# Nanobody substitutions against a bacterial DUF4440 domain-containing protein

This site on a bacterial DUF4440 domain-containing protein mixes hydrophobic side chains with arginines, a lysine, glutamates and small hydroxyl-bearing residues. The chemical problem is to cover the nonpolar surface without stranding polar groups away from water. All structures and binding outcomes described here were computed, not measured.

Target sequence: MDFKTVIELEKKLLDPSVRKDSTAVDQLLDDSFIEFGTSGRTYDKKIIVERLSEEAPAVVEAYDFSAVQLAPDVIQLRFKTRRRTEDGSLTASLRSSIWKKSGQNWKMIFHQGTKTIP

Starting nanobody: QVQLQESGGGLVQTGGSLRLSCKASGRTSGIDTMAWSRQAPGKQREFVASIDVDFGLEYYSGSVKGRFTVSRDNAKETVYLQMNDLKPEDSAVYYCAAREDLGFLLFSGRYNYWGRGTQVTVSS

Here is the predicted structure of the unmutated complex.
Amino acid sequence: MDFKTVIELEKKLLDPSVRKDSTAVDQLLDDSFIEFGTSGRTYDKKIIVERLSEEAPAVVEAYDFSAVQLAPDVIQLRFKTRRRTEDGSLTASLRSSIWKKSGQNWKMIFHQGTKTIP
Amino acid sequence: QVQLQESGGGLVQTGGSLRLSCKASGRTSGIDTMAWSRQAPGKQREFVASIDVDFGLEYYSGSVKGRFTVSRDNAKETVYLQMNDLKPEDSAVYYCAAREDLGFLLFSGRYNYWGRGTQVTVSS
């Protein structure tokens, strides 16, 4: 049940309509959020929320989810993403997110993506 | 900021060959893909070819597959487009483009950086 809830929250963050709404994204990310990007750069919540307003829309497929209970209020998601660009080329990544429950709400505290062969 | 500079365009006869170059400069470490697009007068810009920086995967539009080859020299931060068996319909301004990985929540189906273009003209 909590696994399904957290998977749906992860998918919500990939929804273009949610990503255009900086308030919605801000509510799903913990204030301590950190991402290790595929380029080797680190991004914090401030950088992510600020730069989403400059994003060009894209359709990203997320699939092959699995979830692991790391602690009573901590869930790790593992999944794959695939993005097709307008030229038909594919970009694929392996991904890990850590979600933590705060009160009644789950917030993402960590994300890492690893570029892979499509 | 990433800057892209194309070179190698020119006039060539039908059936001929041309090699384009695109040099990337600036903060290039985050670039995950480099590509070529083209735009003929009165037409929309169209994809030609791309190459993945990390794995070297090449992708071609159907109209150029088998005739054009994209390649990259990582040490020089340069991508090439070898164009063989050129046809008048290949005449266009050819643009170099690059896509940067911007993080988890910053996806783009589009190229972030574009060069000024180089003219290719194929005469009958």

Numbering is sequential along each chain, with no antibody scheme, and residues belong to the nanobody unless labelled as the target's. Each design was built on and compared with the best so far, called the reference.

## Serine 50 to arginine, glycine 103 to aspartate, phenylalanine 104 to isoleucine

This design underperformed the starting nanobody in silico. In CDR3, Phe104 had rested against target Glu10, Leu14, Arg95 and His111, while Gly103 and CDR2's Ser50 only grazed the surface. No reliable pose emerged, leaving the cause unresolved.

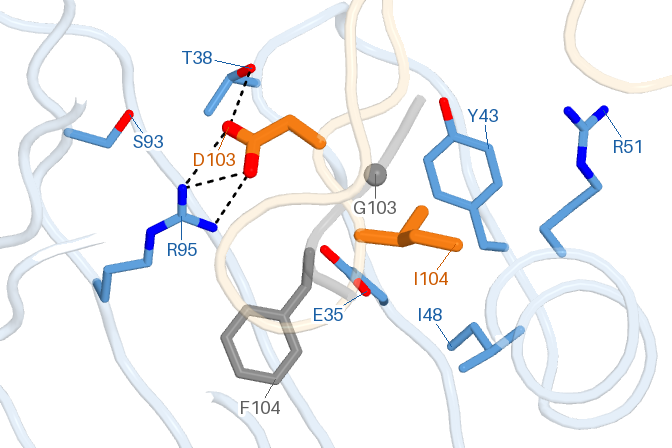
Phenylalanine 104 to isoleucine and glycine 103 to aspartate near target Glu35 and Arg95, with old side chains gray, new ones orange and target residues blue. The close-ups each come from a single predicted structure, whose polar contacts are dashed; only those that persist from model to model count as bonds in the text.

## Arginine 99 to tyrosine

This CDR3 substitution outperformed the start in silico and became the reference. Arg99 had contacted target Thr85 and Thr91 but sat near the positive charge of target Arg83. Tyrosine instead lay against that arginine and hydrogen-bonded to it, plausibly relieving repulsion. Asp32 also gained a salt bridge to target Lys115.

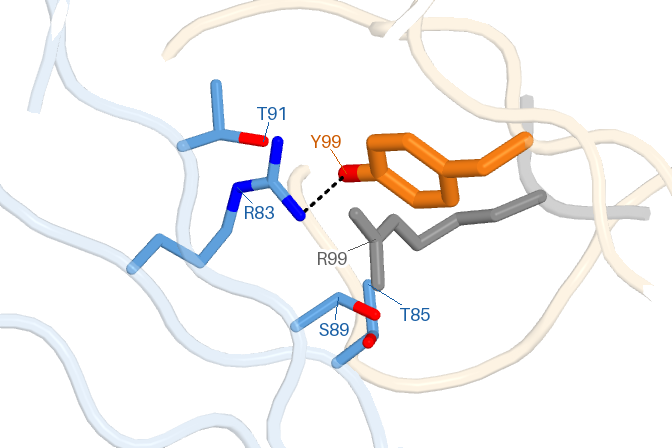
Arginine 99 to tyrosine beside target Arg83, Thr85 and Thr91.

## Tyrosine 99 to leucine, glycine 103 to isoleucine, phenylalanine 104 to tryptophan

In silico, the combination underperformed the reference. Leucine lacked the hydrogen-bonding group that Tyr99 offered target Arg83, and the other substitutions added bulk near target Glu35. Crowding was possible, but the complex was too uncertain to confirm it.

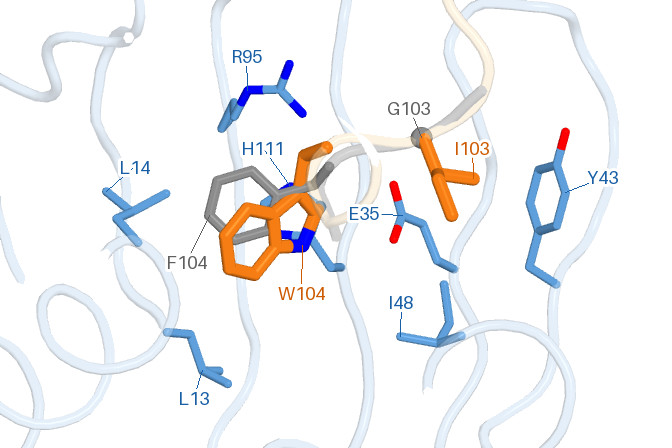
Phenylalanine 104 to tryptophan and glycine 103 to isoleucine near target Glu35 and Tyr43.

## Phenylalanine 104 to glutamine

Glutamine underperformed in silico. The phenyl ring had contacted target Leu14, Phe79, Arg95 and His111, a surface that a flexible amide probably covered less well. Its new contacts could not be placed reliably.

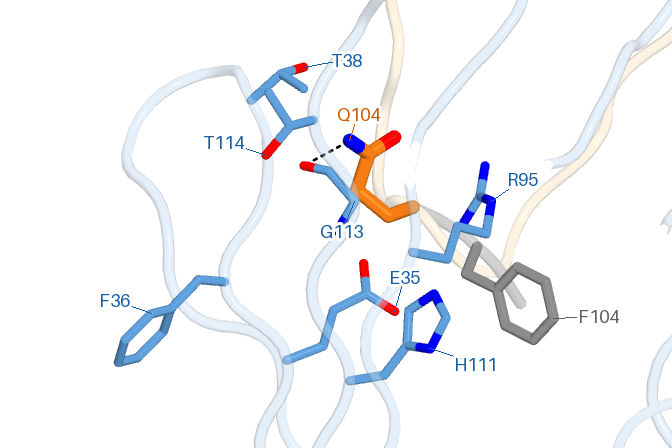
Phenylalanine 104 to glutamine near target Arg95 and His111.

## Glycine 30 to leucine

This CDR1 design underperformed in silico. Glycine had only brushed target Ser39, whereas leucine pressed against target Ser39 and Arg41. The added contact did not explain the result.

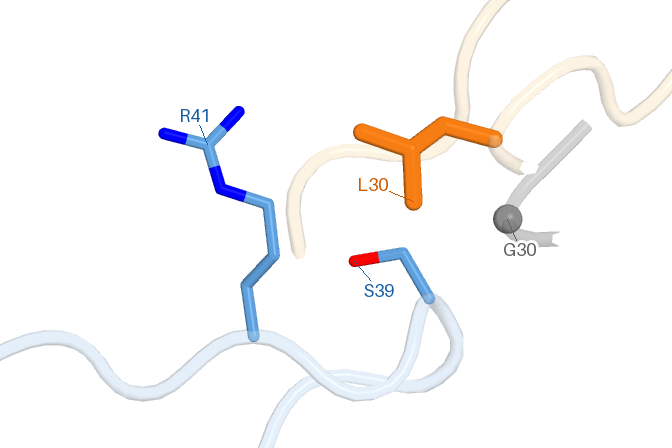
Glycine 30 to leucine beside target Ser39 and Arg41.

## Tyrosine 99 to serine, leucine 106 to valine, glycine 109 to phenylalanine

Together, these CDR3 substitutions underperformed in silico. They shortened Tyr99, beside target Arg83, and Leu106, beside target Tyr43, Ile48 and Arg51. They also enlarged Gly109, whose backbone had bonded to that of target Glu86. Without a dependable pose, the cause stayed unclear.

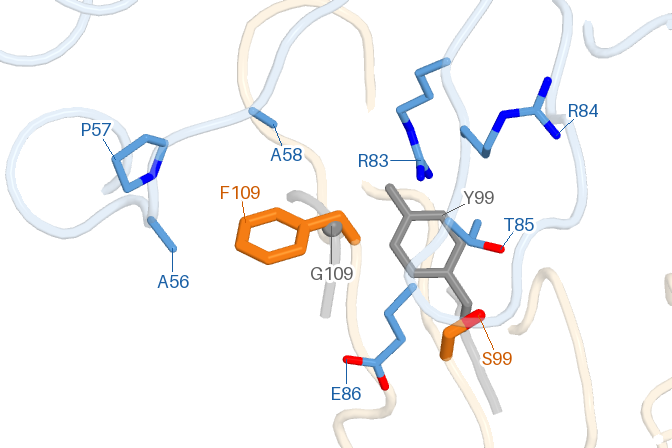
Glycine 109 to phenylalanine and tyrosine 99 to serine near target Arg83 and Glu86.

## Tyrosine 99 to aspartate, aspartate 101 to serine, phenylalanine 107 to glutamate

The reference outperformed this CDR3 design in silico. Glu107 formed salt bridges with target Arg83 and Arg95 but gave up the ring's contacts with target Leu14, Arg19 and Val60. Asp99 found no stable partner, while Ser101 retained a hydrogen bond to target Thr38. The new charge pairs apparently could not offset the losses.

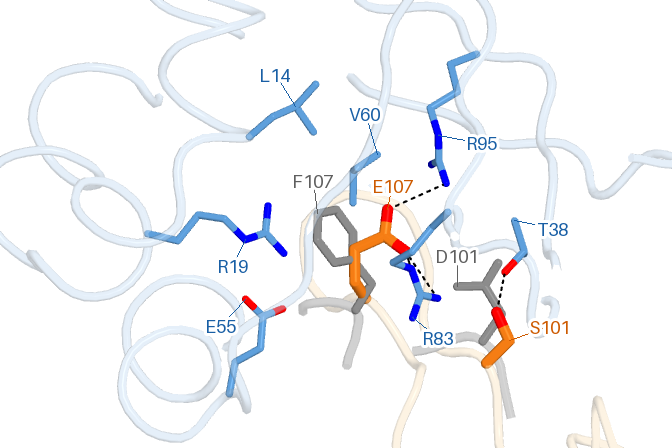
Phenylalanine 107 to glutamate and aspartate 101 to serine near target Thr38, Arg83 and Arg95.

## Phenylalanine 107 to histidine

Histidine roughly matched the reference in silico and was not kept. It still met target Val60 and Arg83 but no longer target Leu14 or Arg19, suggesting that a smaller, more polar ring sufficed.

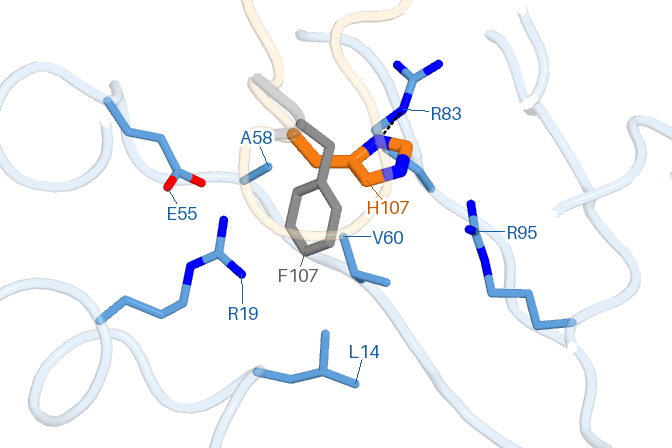
Phenylalanine 107 to histidine near target Val60 and Arg83.

## Aspartate 101 to proline

This design far outperformed the reference in silico and replaced it. Like aspartate, proline lay against target Thr38, but it hydrogen-bonded through its backbone. Neighbouring Leu102 gained backbone bonding to the same threonine and contact with target Tyr43, while Tyr99 lost its bond to target Arg83. Proline may have stiffened CDR3 in a suitable shape while avoiding the cost of burying a charge.

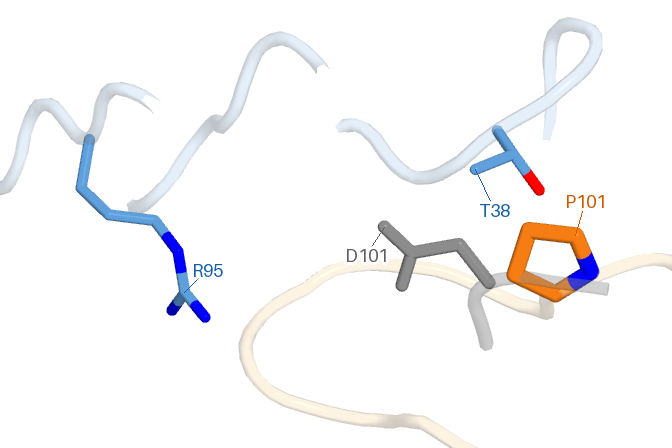
Aspartate 101 to proline near target Thr38 and Arg95.

## Glycine 56 to alanine, tyrosine 99 to arginine, glycine 109 to aspartate

The combination outperformed the reference in silico, and all three substitutions were carried forward. Where glycine had skimmed target Arg83, Asp109 formed a salt bridge and also met target Thr85. Tyr99 had by now retained little contact, and neither the restored Arg99 nor CDR2's Ala56 engaged the target consistently. The salt bridge was a plausible cause, though never isolated.

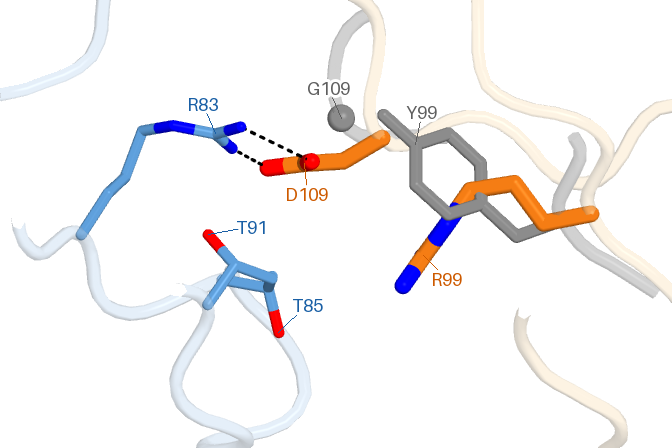
Glycine 109 to aspartate and tyrosine 99 to arginine near target Arg83 and Thr85.

## Isoleucine 31 to leucine

In silico, this design was about level with the reference, which stayed in place. Neither isomer at this CDR1 position made lasting target contact. Asp32 lost its salt bridge to target Lys115 without evident cost.

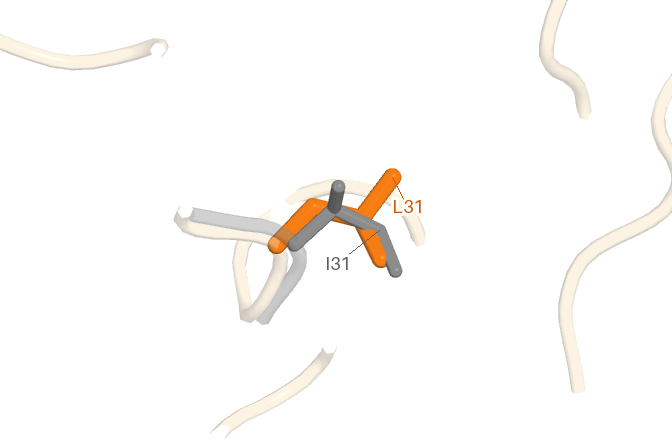
Isoleucine 31 to leucine, with no target residue close enough to draw.

## Aspartate 52 to glutamate, leucine 102 to phenylalanine, leucine 106 to alanine

This design underperformed by a wide margin in silico. In CDR2, Glu52 preserved the salt bridge to target Lys115. Phe102 reached target Tyr43, Ile47, Arg51 and Leu52 but lost the backbone bonds to target Thr38, and Ala106 gave up leucine's packing. The pose shifted, with either CDR3 substitution a possible cause.

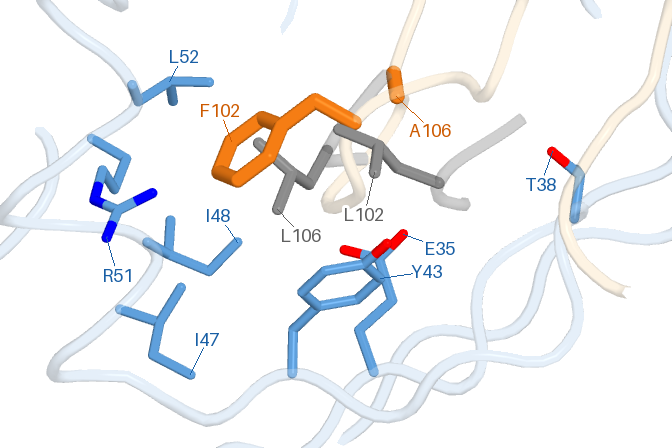
Leucine 102 to phenylalanine and leucine 106 to alanine near target Thr38, Tyr43 and Arg51.

## Leucine 106 to methionine

Methionine greatly underperformed in silico. It kept leucine's packing partners and added target Ile47, but lost the backbone bond to target Glu35. Pro101 also parted from target Thr38, and Asp32's salt bridge broke. Accommodating the longer chain may have displaced the loop.

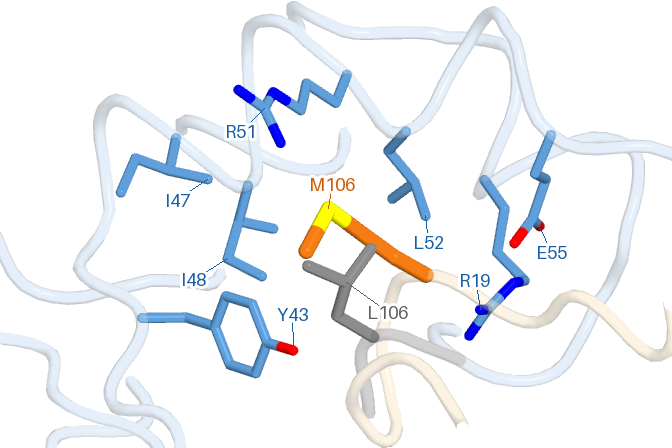
Leucine 106 to methionine beside target Tyr43, Ile47, Ile48 and Arg51.

## Aspartate 54 to glutamate, leucine 102 to glycine, leucine 105 to lysine

The reference far outperformed this design in silico. Lys105 paired with target Glu10 but lost leucine's contacts with target Phe33 and His111. Gly102 no longer bonded to target Thr38, and CDR2's Glu54 lost the salt bridge to target Lys115. Any of these losses could have contributed.

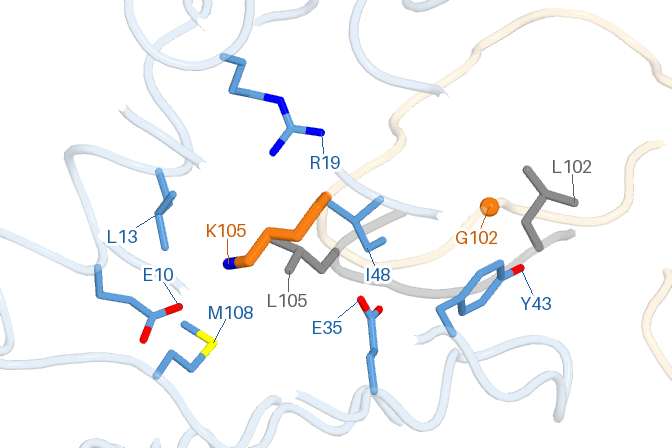
Leucine 105 to lysine and leucine 102 to glycine near target Glu10, Leu13 and Tyr43.

## Leucine 106 to lysine

Lysine underperformed heavily in silico. Leucine's packing gave way to glancing contacts with target Arg19, Arg51 and Glu55, the pose moved, and Pro101 left target Thr38. A positive charge probably suited this arginine-flanked, nonpolar patch poorly.

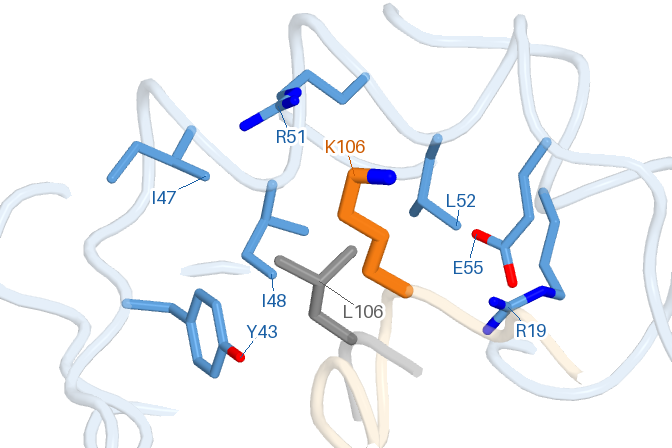
Leucine 106 to lysine near target Arg19, Ile48 and Arg51.

## Aspartate 32 to tyrosine

This CDR1 substitution underperformed in silico. Tyrosine kept the backbone bond to target Lys115 but traded the salt bridge for packing, and Pro101 lost its packing against target Thr38. Since the Leu31 design had tolerated losing that bridge, charge alone seemed an incomplete explanation.

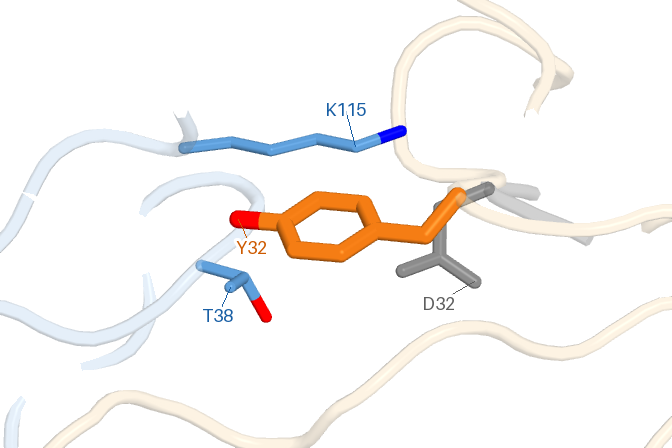
Aspartate 32 to tyrosine near target Thr38 and Lys115.

## Aspartate 32 to glutamate, proline 101 to aspartate, aspartate 109 to glycine

In silico, this design greatly underperformed. Glu32 switched from target Lys115 to target Arg83, whose salt bridge with position 109 was gone. Asp101 still bonded to target Thr38, but Leu102's backbone no longer did, consistent with proline having organized the loop.

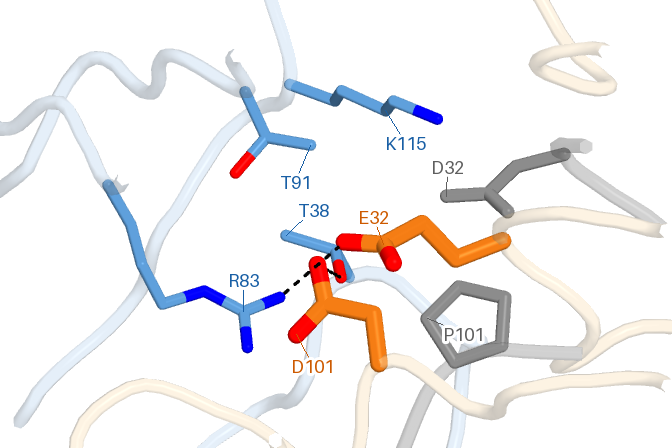
Proline 101 to aspartate and aspartate 32 to glutamate near target Thr38, Arg83 and Lys115.

## Phenylalanine 104 to threonine

Threonine underperformed sharply in silico. In this reference, the ring had covered target Thr38, Ser93, Arg95, Gly113 and Thr114. Threonine added hydrogen bonds to target Glu35 and Gly113 but packed only against the glycine, and Pro101 lost target Thr38. As with glutamine, polarity seemed a poor replacement for the ring's surface.

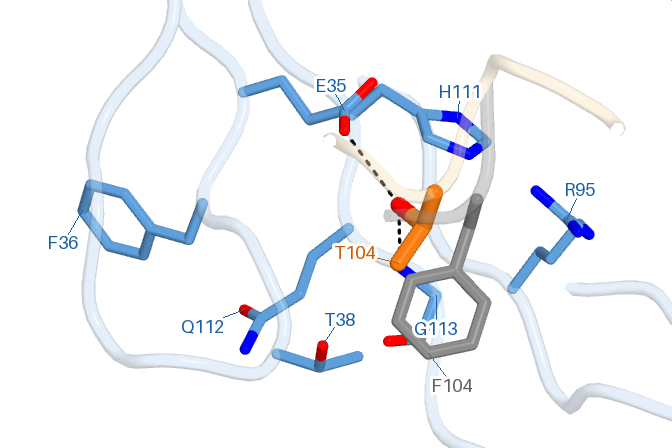
Phenylalanine 104 to threonine near target Glu35, Arg95 and Gly113.

## The resulting design and what the target favors

The best design carried glycine 56 to alanine, aspartate 101 to proline and glycine 109 to aspartate, with position 99 back at arginine. It far outperformed the start in silico, and its interface was predicted with confidence.

Final sequence: QVQLQESGGGLVQTGGSLRLSCKASGRTSGIDTMAWSRQAPGKQREFVASIDVDFALEYYSGSVKGRFTVSRDNAKETVYLQMNDLKPEDSAVYYCAAREPLGFLLFSDRYNYWGRGTQVTVSS

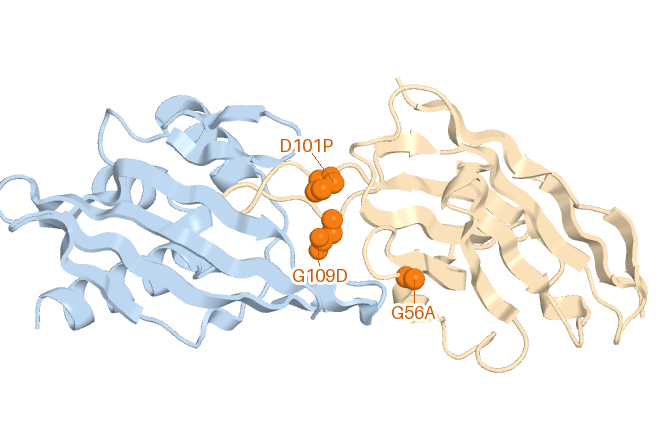
The final complex, with the target pale blue, the nanobody pale orange and side chains that differ from the start as orange spheres.

The predictions favored a CDR3 with proline at 101 and backbone hydrogen bonds to target Thr38 and Glu35. Its packing came from phenylalanine at 104, leucines at 105 and 106, and a ring at 107, where histidine also served. Around this core, acidic side chains met the target's positive charges: Asp32, Asp52 and Asp54 at target Lys115, Glu100 at target Arg41, and Asp109 at target Arg83.

The predictions disfavored polar replacements at 104, methionine or lysine at 106, leucine at 30 and tyrosine at 32. The largest computed setbacks all lost backbone bonding between CDR3 and target Thr38, whatever contacts they gained elsewhere.